Our target was a DUF951 domain-containing protein from Bacillales.

Target sequence: MTIPFQLGDTVQLKKPHACGANEWVVIRMGMDIRVKCARCGHSVLIPRSRFERLVRKVLARPETGGTTT

Starting antibody Fv, numbered sequentially along its heavy chain (HC) and light chain (LC): VH: QVQLVQSGAEVKKPGASVKVSCRASGYTFSDDEVSWVRQAPGQGLEWMGWIVPNVGYSDYSQKLQGRVTMTTDTSTNTVYMELRTLQSDDTAVYYCARRLYDDDDSSDYKEKEVWGQGTTVTVSS VL: DVVMTQSPLSLPVTLGQPASISCRSSQSLLRDDGTSGLNWFQQGPGQSPRRLIYKASNRESGVPDRFSGSGSGTDFTLKISRVEAEDVGVYYCMQDKHSPRTFGGGTKVEIK

The two are predicted to dock like this:
């Protein structure tokens, strides 16, 4: 049911988003997920279970991408 | 405590490049950005860009796009800023700054920002 | 680019008295989550800048409680309730809602 995501992914979330953009880079994986807005650099920490429900799709994945923990 | 230690002063001629290092030591709460800010003599602060070292994602000021590159060496906890095609108006003190978060505070996510000591770059003919 | 306008440019103050610095942005800094992307920095003589306030009103850890920030949207204020000798230096506001991030021109605080 949840979309797989990993460190370095750019994701789109079901709910926008501090600056109006909906492109978020996953910069921390763990019990909480930290995402950074690709446009303005605003960072938000979201509990993992909530983040898993919010991910709409993965927009980009770097070639060296990490495995989810 | 977290410290950022930058490389030493540089003197360059127009057309050259400079690469400034910024090494982190001590405890780190999060893997958010390292940003670079410069200050020309007697002037204010100018943002250059940021890089997130753990994922390599970066964003540069449009003014400097094409001349600046930020890279990381995770084995030494170091971020580099390279500015190419130097001109006299690139003479400035270059600072690195790291944003950290206190992720142990379950009710509040508090930010911290640590600055390096600055690196003087002088561009003269 | 978003223009950040500070006033006053120079602020001589008497030790122990309050000080107030204004910052106005040319565009709204209000994010959808209700936070404003406005930061305050202090740069002492010969020193690196240090951040005092983030998100308009949040005091950074280790910053004395005599510093407070207020405002939302386009108009922001930094207050020092009782100026101490170590508070001299140049104060900058900076916005991080819009790219590129931009600083105000600075306000020099000095003891008269």
């Amino acid at each position: 049911m949840t979309i797989p995501f990993q460190l370095g992914d750019t994701v789109q979330l079901k709910k926008p988003h501090a600056c109006g953009a909906n492109e978020w880079v996953v910069i921390r994986m763990g019990m909480d997920i930290r995402v950074k807005c690709a446009r303005c650099g605003h960072s938000v920490l979201i509990p993992r279970s909530r983040f898993e429900r919010l991910v709409r799709k993965v927009l980009a994945r770097p070639e060296t991408g990490g495995t989810t923990t | 405590q977290v410290q950022l230690v930058q490389s030493g002063a540089e003197v360059k001629k127009p057309g050259a490049s400079v690469k400034v290092s910024c090494r982190a030591s001590g405890y780190t709460f999060s893997d958010d950005e390292v940003s670079w800010v410069r200050q020309a003599p007697g002037q204010g602060l100018e943002w250059m860009g940021w890089i997130v070292p753990n994922v390599g994602y970066s964003d540069y000021s449009q003014k400097l796009q094409g001349r600046v590159t930020m890279t990381t060496d995770t084995s030494t906890n170091t971020v580099y800023m390279e500015l190419r095609t130097l001109q006299s108006d690139d003479t400035a003190v270059y600072y690195c700054a790291r944003r950290l978060y206190d992720d142990d505070d379950s009710s509040d996510y508090k930010e911290k920002e640590v600055w390096g000591q600055g690196t003087t770059v002088t561009v003269s003919s | 680019d978003v223009v950040m306008t500070q006033s006053p440019l120079s602020l001589p103050v008497t030790l122990g008295q309050p000080a107030s610095i204004s910052c106005r942005s040319s565009q709204s800094l209000l994010r959808d989550d209700g936070t404003s992307g406005l930061n305050w920095f202090q740069q002492g003589p010969g020193q690196s800048p240090r951040r005092l306030i983030y998100k308009a009103s949040n005091r950074e850890s280790g910053v004395p409680d005599r510093f407070s920030g207020s405002g939302s949207g386009t108009d922001f204020t930094l207050k020092i309730s009782r100026v101490e000798a170590e508070d001299v230096g140049v104060y900058y506001c900076m916005q991080d809602k819009h790219s590129p991030r931009t600083f105000g021109g600075g306000t020099k605080v000095e003891i008269k």

Every structure and binding effect described here was computed, and none was measured.

We began with LC S36T, at a serine in CDR-L1 that had no steady contact with the target. The substitution was predicted to be advantageous, and this variant became the template, the best design so far and the basis for further changes. The threonine made no lasting contact either. Its branched side chain may have steadied the loop, but the contacts did not explain the gain.

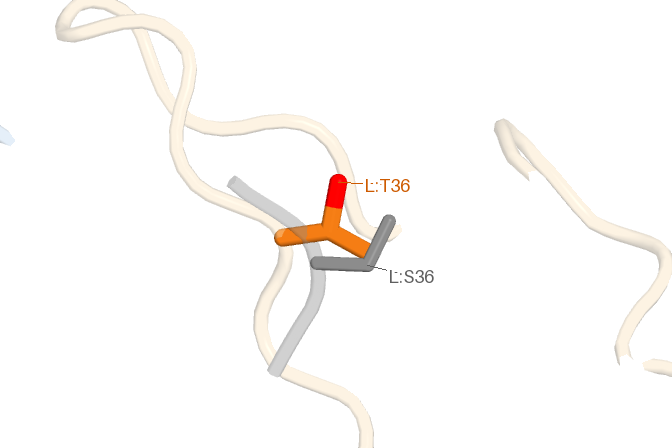
LC S36T is shown with the old side chain gray and the new one orange; target residues, blue in these close-ups, are too distant to appear here. Each close-up shows one of several predicted models, with close polar atoms joined by dashes; the text goes by what most predictions agree on, which may be fewer bonds.

Next came HC D103V + LC K97I. HC Asp103, in CDR-H3, formed salt bridges with target Arg28 and Arg34, while LC Lys97, in CDR-L3, rested against target Cys19. Predicted binding was far weaker, and the variant could not be placed reliably on the target. Valine cannot pair with arginine as a carboxylate does, which offered a likely reason, although either substitution could have contributed.

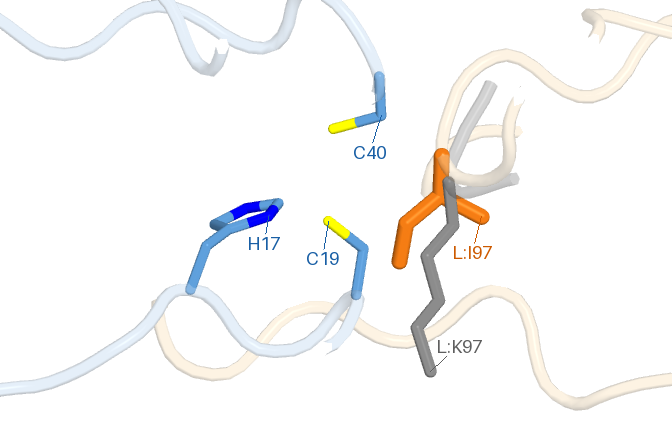
LC K97I is shown beside target His17, Cys19 and Cys40.

HC S30R put a long, positive side chain in place of a CDR-H1 serine that did not engage the target. It was predicted to be tolerated, with affinity about unchanged, and the template was kept. The arginine found no partner, but contacts around it shifted. HC Asp32 let go of target Ile27, Lys36 and Ser43, while HC Asp31 and HC Tyr101 met target Ile27 and HC Asp104 paired with target Arg28. Those gains and losses may have balanced out.

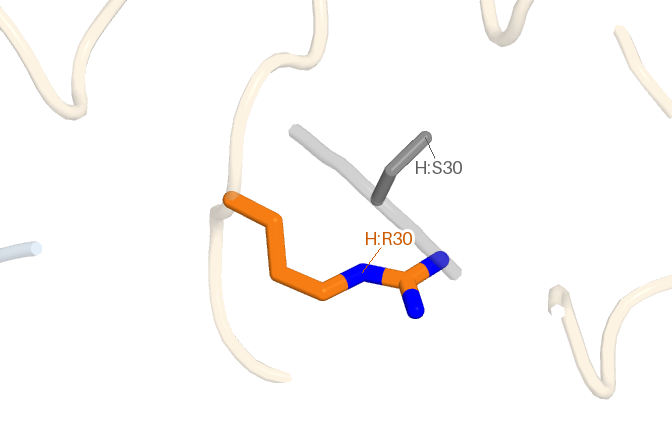
HC S30R is shown with the old binder laid onto the new pose and no target residue within range.

In LC R31I + K55H, two basic residues were replaced. LC Arg31, in CDR-L1, lay against target Ala18 and His42 and hydrogen-bonded to that histidine, which LC Lys55 of CDR-L2 only grazed. This variant was a much poorer predicted binder, with no dependable bound arrangement. An isoleucine side chain cannot supply the hydrogen bond, but that probable cost could not be separated from the loss of the lysine.

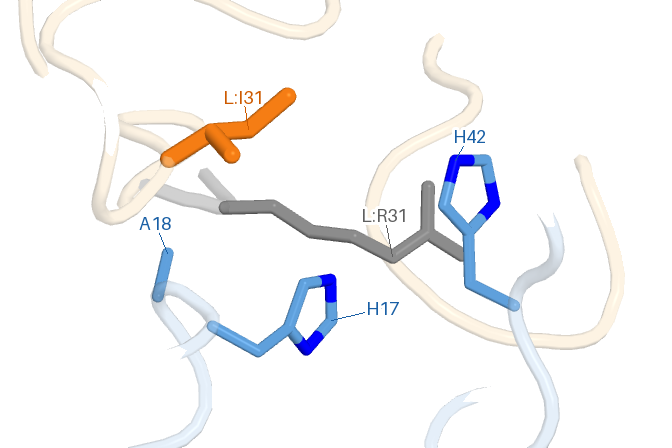
LC R31I appears with target His17, Ala18 and His42.

HC V55T + LC D33G + LC S99D involved three loops. HC Val55, in CDR-H2, nestled against target Leu7, Gly8 and Ile27. LC Asp33, in CDR-L1, touched target His17 and hydrogen-bonded to His42, and LC Ser99, in CDR-L3, brushed target Arg39. Predicted affinity decreased sharply, and no trustworthy complex emerged. Plausibly, threonine brought a hydroxyl into a greasy patch while glycine gave up a hydrogen bond and loosened its loop, though the share of each substitution remained unknown.

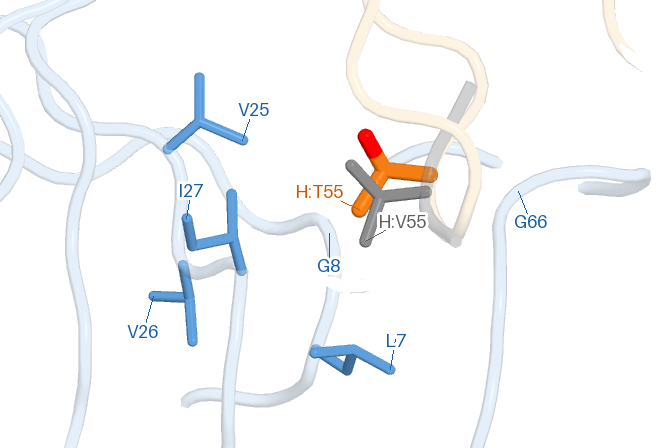
HC V55T is overlaid on the template's pose near target Leu7, Gly8, Val25 and Ile27.

What about LC K55Q alone, at the lysine that just reached target His42? It was predicted to be severely damaging. The glutamine held no steady contact, and LC Ser99 settled against target Arg39. Such small changes did not account for so large an effect, so the lysine may have mattered indirectly, perhaps by supporting neighbouring loops.

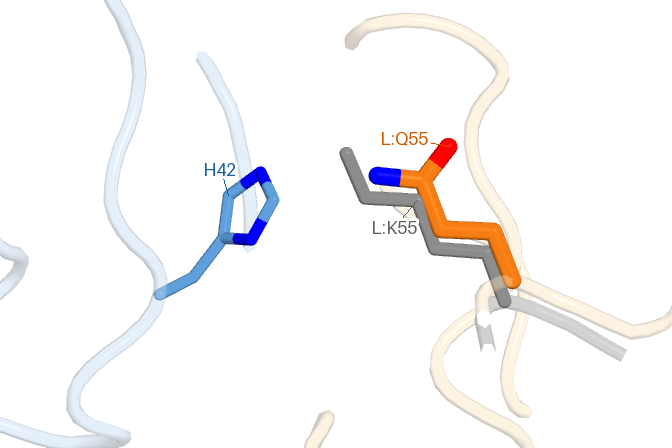
LC K55Q is drawn with target His42.

The next variant was HC N54Q + HC D103E + LC S99G. HC Asn54, in CDR-H2, hydrogen-bonded to the backbone of target Ile27, HC Asp103 bridged target Arg28 and Arg34, and LC Ser99 skimmed target Arg39. Predicted binding was much weaker. The glutamine lost the backbone bond, the glutamate paired only with target Arg28, and the glycine lay marginally against target Arg39 and Cys40. HC Asp31 gained a contact with target Arg34. Both HC substitutions kept the functional group and added a methylene, suggesting that reach mattered, although the glycine may also have cost something.

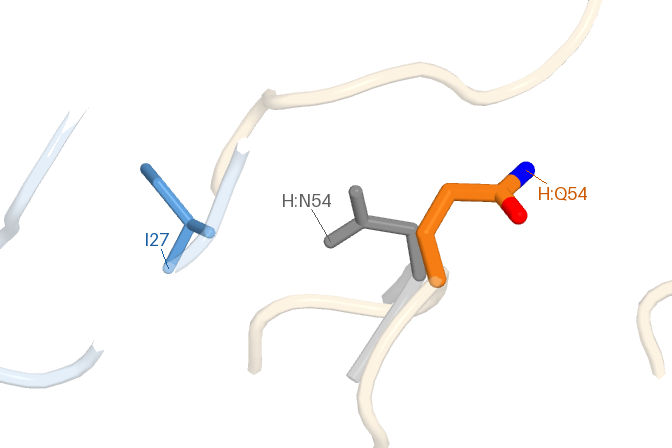
HC N54Q is shown next to target Ile27.

HC Y101E exchanged a CDR-H3 tyrosine, which leaned on target Arg34, for an acid. Predicted affinity decreased. The glutamate touched target Arg34 and Ser43 without forming a salt bridge. HC Asp32 lost its contacts with target Ile27, Lys36 and Ser43, while HC Asp31 reached that isoleucine. A broad aromatic ring probably suited this side of the arginine better: placing opposite charges near each other does not guarantee that they pair.

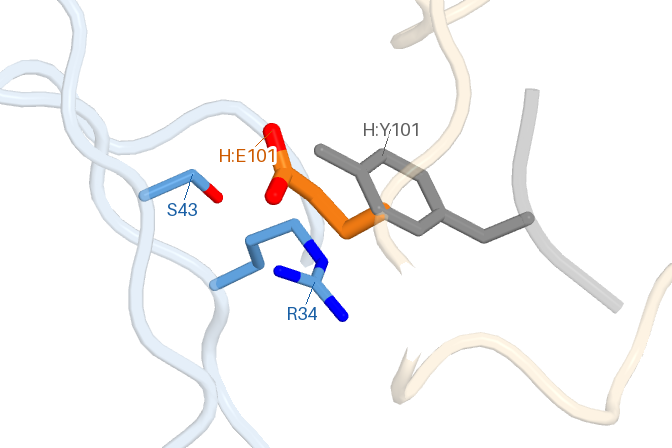
HC Y101E appears with target Arg34 and Ser43, the old binder laid onto the new pose.

Then came HC W50D + Y57L + D103E. In CDR-H2, HC Trp50 covered target Lys36 and Gly41, and HC Tyr57 covered target Val25 and Ala38. HC Asp103 held target Arg28 and Arg34. The combination was predicted to be highly damaging, and its position on the target was uncertain. Removing two aromatic rings probably stripped away packing surface that smaller side chains could not replace, but none of the three changes was isolated.

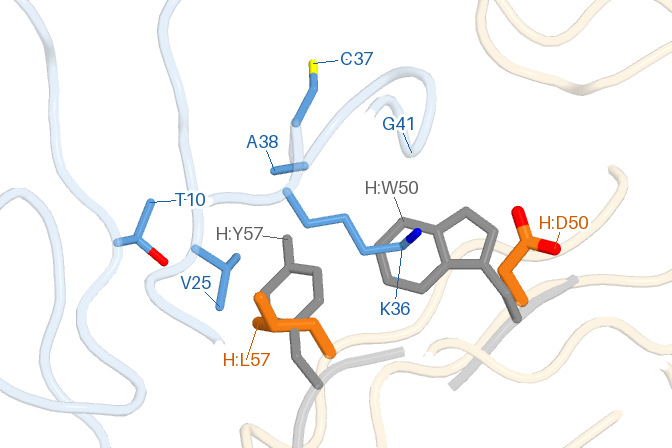
HC W50D + Y57L is overlaid on the template's pose near target Val25, Lys36, Ala38 and Gly41.

HC V52W + LC S99I enlarged two side chains. HC Val52, in CDR-H2, sat against target Ile27 and Lys36, and LC Ser99 lay at the edge of target Arg39. The result was a far poorer predicted binder. The new tryptophan met target Val25 and Lys36 but missed Ile27, and the new isoleucine only grazed target Arg39. HC Trp50 traded target Lys36 for Cys40, and HC Asp32 lost target Ile27 and Ser43. This looked like crowding by the larger ring, though the LC change could not be excluded.

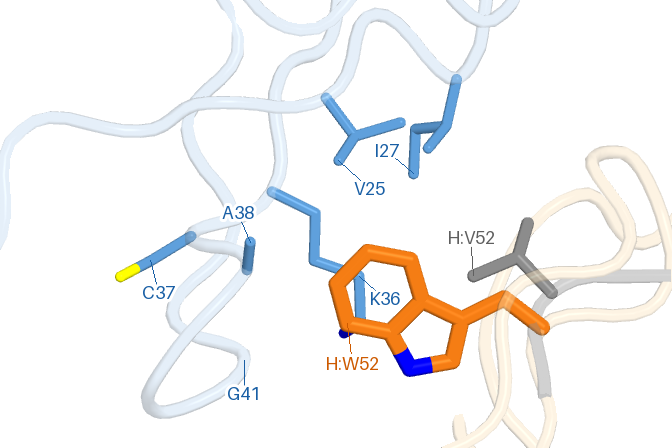
HC V52W is shown among target Val25, Ile27, Lys36 and their neighbours.

In HC S30T + HC Y57R + LC K97E, the serine had no target partner, the tyrosine lay over target Val25 and Ala38, and the lysine touched target Cys19. Predicted binding was weaker. The arginine kept target Val25 and hydrogen-bonded to Thr10 but lost Ala38, and the glutamate merely skimmed target Ala18, Cys19 and Cys40. Target Ala18 also lost its contact with LC Arg31 and its backbone hydrogen bond with LC Asp32. A looser hold on that target loop may have outweighed the new bond.

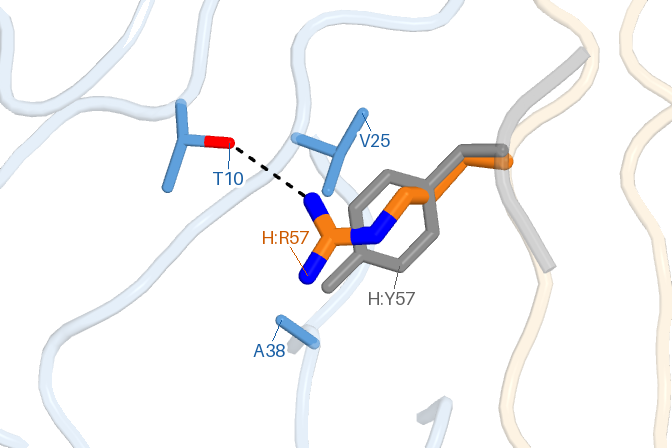
HC Y57R is drawn with target Thr10, Val25 and Ala38.

HC S30G + LC E60L + LC K97R followed. Neither HC Ser30 nor LC Glu60, in CDR-L2, engaged the target, whereas LC Lys97 rested on target Cys19. The variant was a poorer predicted binder. Arginine preserved both the charge and the cysteine contact, and the other new residues stayed clear of the target, so the contacts left the decline unexplained.

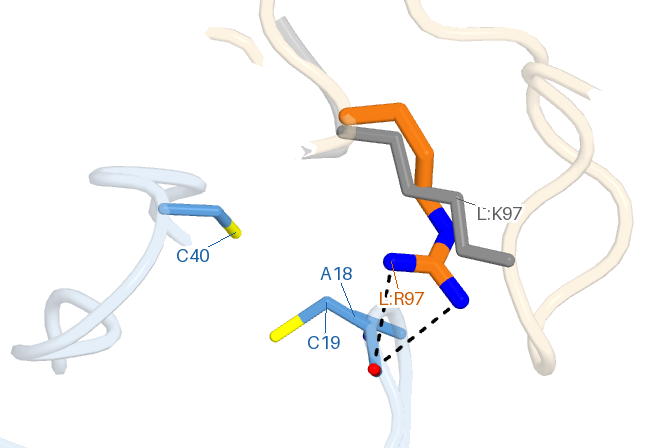
LC K97R appears beside target Ala18, Cys19 and Cys40.

HC Y57K changed only the tyrosine lying across target Val25 and Ala38. Predicted affinity decreased steeply, and no convincing binding pose was found. Here the effect belonged to a single position. A flat ring presumably covered those small nonpolar side chains better than a flexible, charged chain could, in keeping with the earlier variants carrying leucine or arginine there.

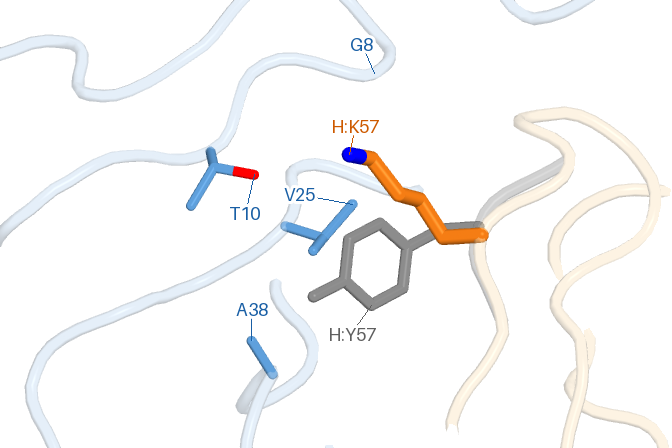
HC Y57K is overlaid on the template's pose with target Gly8, Thr10, Val25 and Ala38.

LC K97Y placed a ring where the lysine met target Cys19. This substitution was predicted to be damaging. Yet the tyrosine lay against target Ala18 and Cys19 and hydrogen-bonded to their backbone. Elsewhere, HC Asp32 lost target Ile27, Lys36 and Ser43 as HC Asp31 met that isoleucine. The local gains may have come at the expense of overall fit, although HC S30R had shown that the same losses could be tolerated.

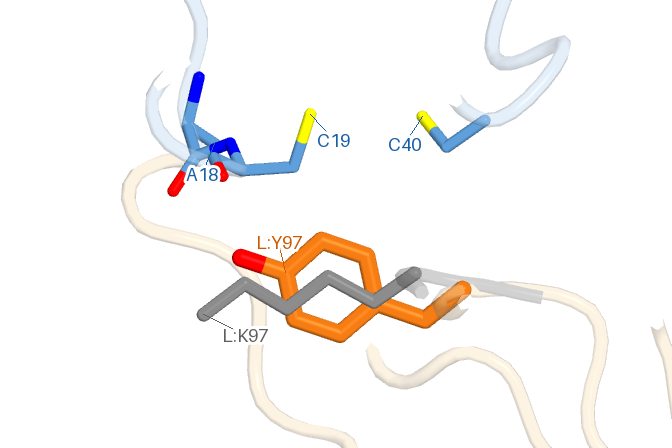
LC K97Y is shown with target Ala18, Cys19 and Cys40.

With HC D103L, the aspartate that paired with target Arg28 and Arg34 became a nonpolar residue of similar shape. Predicted binding was weaker. The leucine made no stable contact, and the backbone hydrogen bond between LC Asp32 and target Ala18 disappeared. Charge therefore seemed useful here, as the valine variant had suggested, though retaining it as glutamate had not been enough in two combined variants.

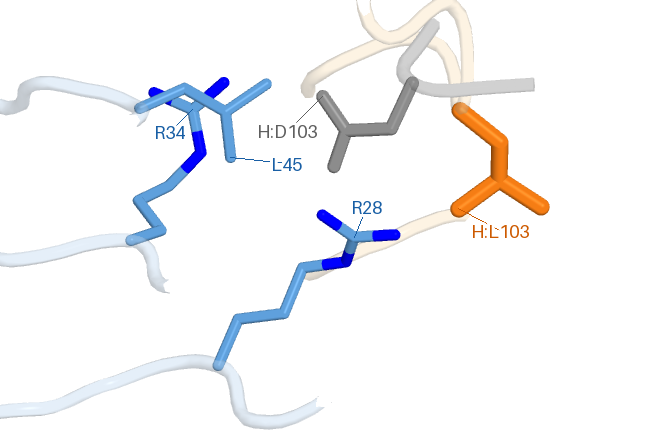
HC D103L is drawn near target Arg28, Arg34 and Leu45.

HC S58T + R99K + Y109E altered one residue in CDR-H2 and two in CDR-H3, none of which steadily touched the target in the template. Predicted affinity increased, and this variant became the template. HC Glu109 formed a salt bridge with target Arg34 and lay against Leu45. HC Thr58 made no contact, and HC Lys99 came close to the like charge of target Lys36. The new salt bridge was the most plausible benefit, but the three substitutions were only assessed together.

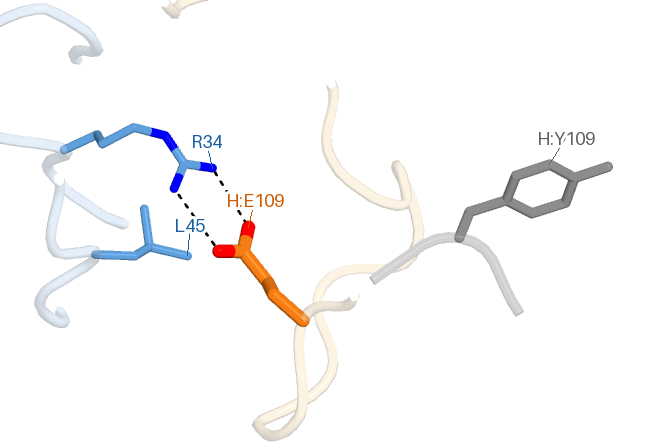
HC Y109E appears with target Arg34 and Leu45, the old binder laid onto the new pose.

On that template came HC D31E + D59A. HC Asp31, in CDR-H1, by then formed salt bridges with target Arg28 and Arg34, and HC Asp59, in CDR-H2, lightly touched target Ala38 and Arg39. Predicted binding was stronger, and both substitutions entered the template. The glutamate rested on target Arg28 with neither salt bridge, and the alanine just brushed target Ala38. The contacts did not explain this gain; perhaps removing an unpaired acid at HC position 59 lowered the cost of shedding water.

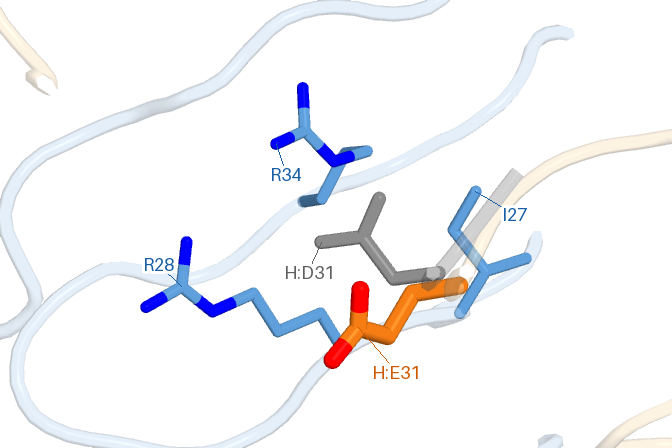
HC D31E is shown beside target Ile27, Arg28 and Arg34.

HC S107G + HC D108G + LC D96V replaced two CDR-H3 residues without target partners and a CDR-L3 aspartate that grazed target Cys40. The variant was a much poorer predicted binder. The glycines made no contacts, and the valine still only grazed the cysteine. HC Tyr101 moved from target Arg34 to His42, and LC Arg31 lost its hydrogen bond to that histidine. Meanwhile, LC Arg101 bonded to the backbone of target Cys40 and HC Lys99 left the vicinity of target Lys36. Adjacent glycines may have made CDR-H3 too flexible, though the valine could also have contributed.

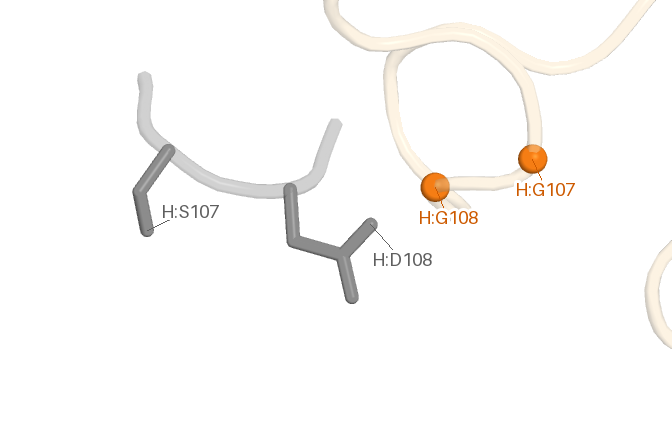
HC S107G + D108G is shown with the old binder laid onto the new pose and no target residue close enough to draw.

The best design overall thus carried LC S36T together with HC D31E + S58T + D59A + R99K + Y109E. It was a far better predicted binder than the starting antibody, and its interface was modelled with confidence.

Final sequence: VH: QVQLVQSGAEVKKPGASVKVSCRASGYTFSEDEVSWVRQAPGQGLEWMGWIVPNVGYTAYSQKLQGRVTMTTDTSTNTVYMELRTLQSDDTAVYYCARKLYDDDDSSDEKEKEVWGQGTTVTVSS VL: DVVMTQSPLSLPVTLGQPASISCRSSQSLLRDDGTTGLNWFQQGPGQSPRRLIYKASNRESGVPDRFSGSGSGTDFTLKISRVEAEDVGVYYCMQDKHSPRTFGGGTKVEIK

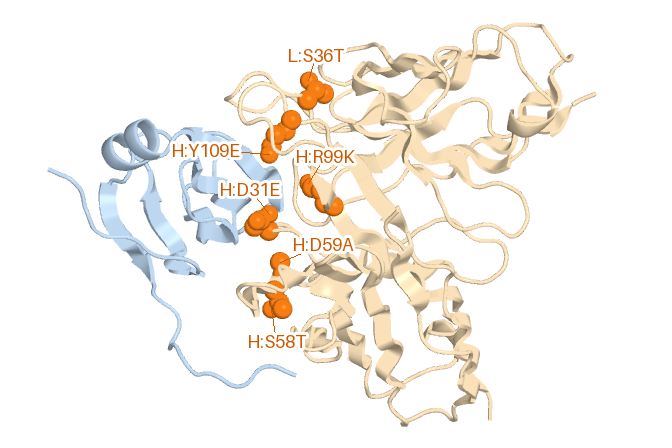
The whole final complex is shown with the target pale blue, the binder pale orange and the side chains that differ from the start as orange spheres.

So what did this target want from a binder? On its strands, the predictions favored aromatic rings at HC Trp50 and HC Tyr57, over target Lys36, Val25 and nearby Ala38. They also favored compact nonpolar residues at HC Val52 and HC Val55 around target Ile27, with the short amide of HC Asn54 reaching its backbone. Of these positions, only HC Tyr57 was changed alone.

Around the target's basic residues, they favored well-placed acids. In the final model, HC Asp32 and HC Glu33 paired with target Lys36, HC Glu109 with target Arg34, and HC Asp104 with target Arg28, the earlier partner of HC Asp103. HC Glu31 also rested on target Arg28, while HC Tyr101 was better left aromatic. On the light chain, the favored design kept hydrogen bonds from LC Arg31 and LC Asp33 to target His42, and from LC Asp32 and LC Ser99 to the target backbone, along with LC Lys97 against target Cys19 and LC Lys55 at the rim.

The predictions argued against replacing those rings or LC lysines, or making HC Asp103 nonpolar. With less certainty, since the changes came in groups, they also disfavored extra bulk at HC Val52, longer side chains at HC Asn54 and HC Asp103, and paired glycines in CDR-H3.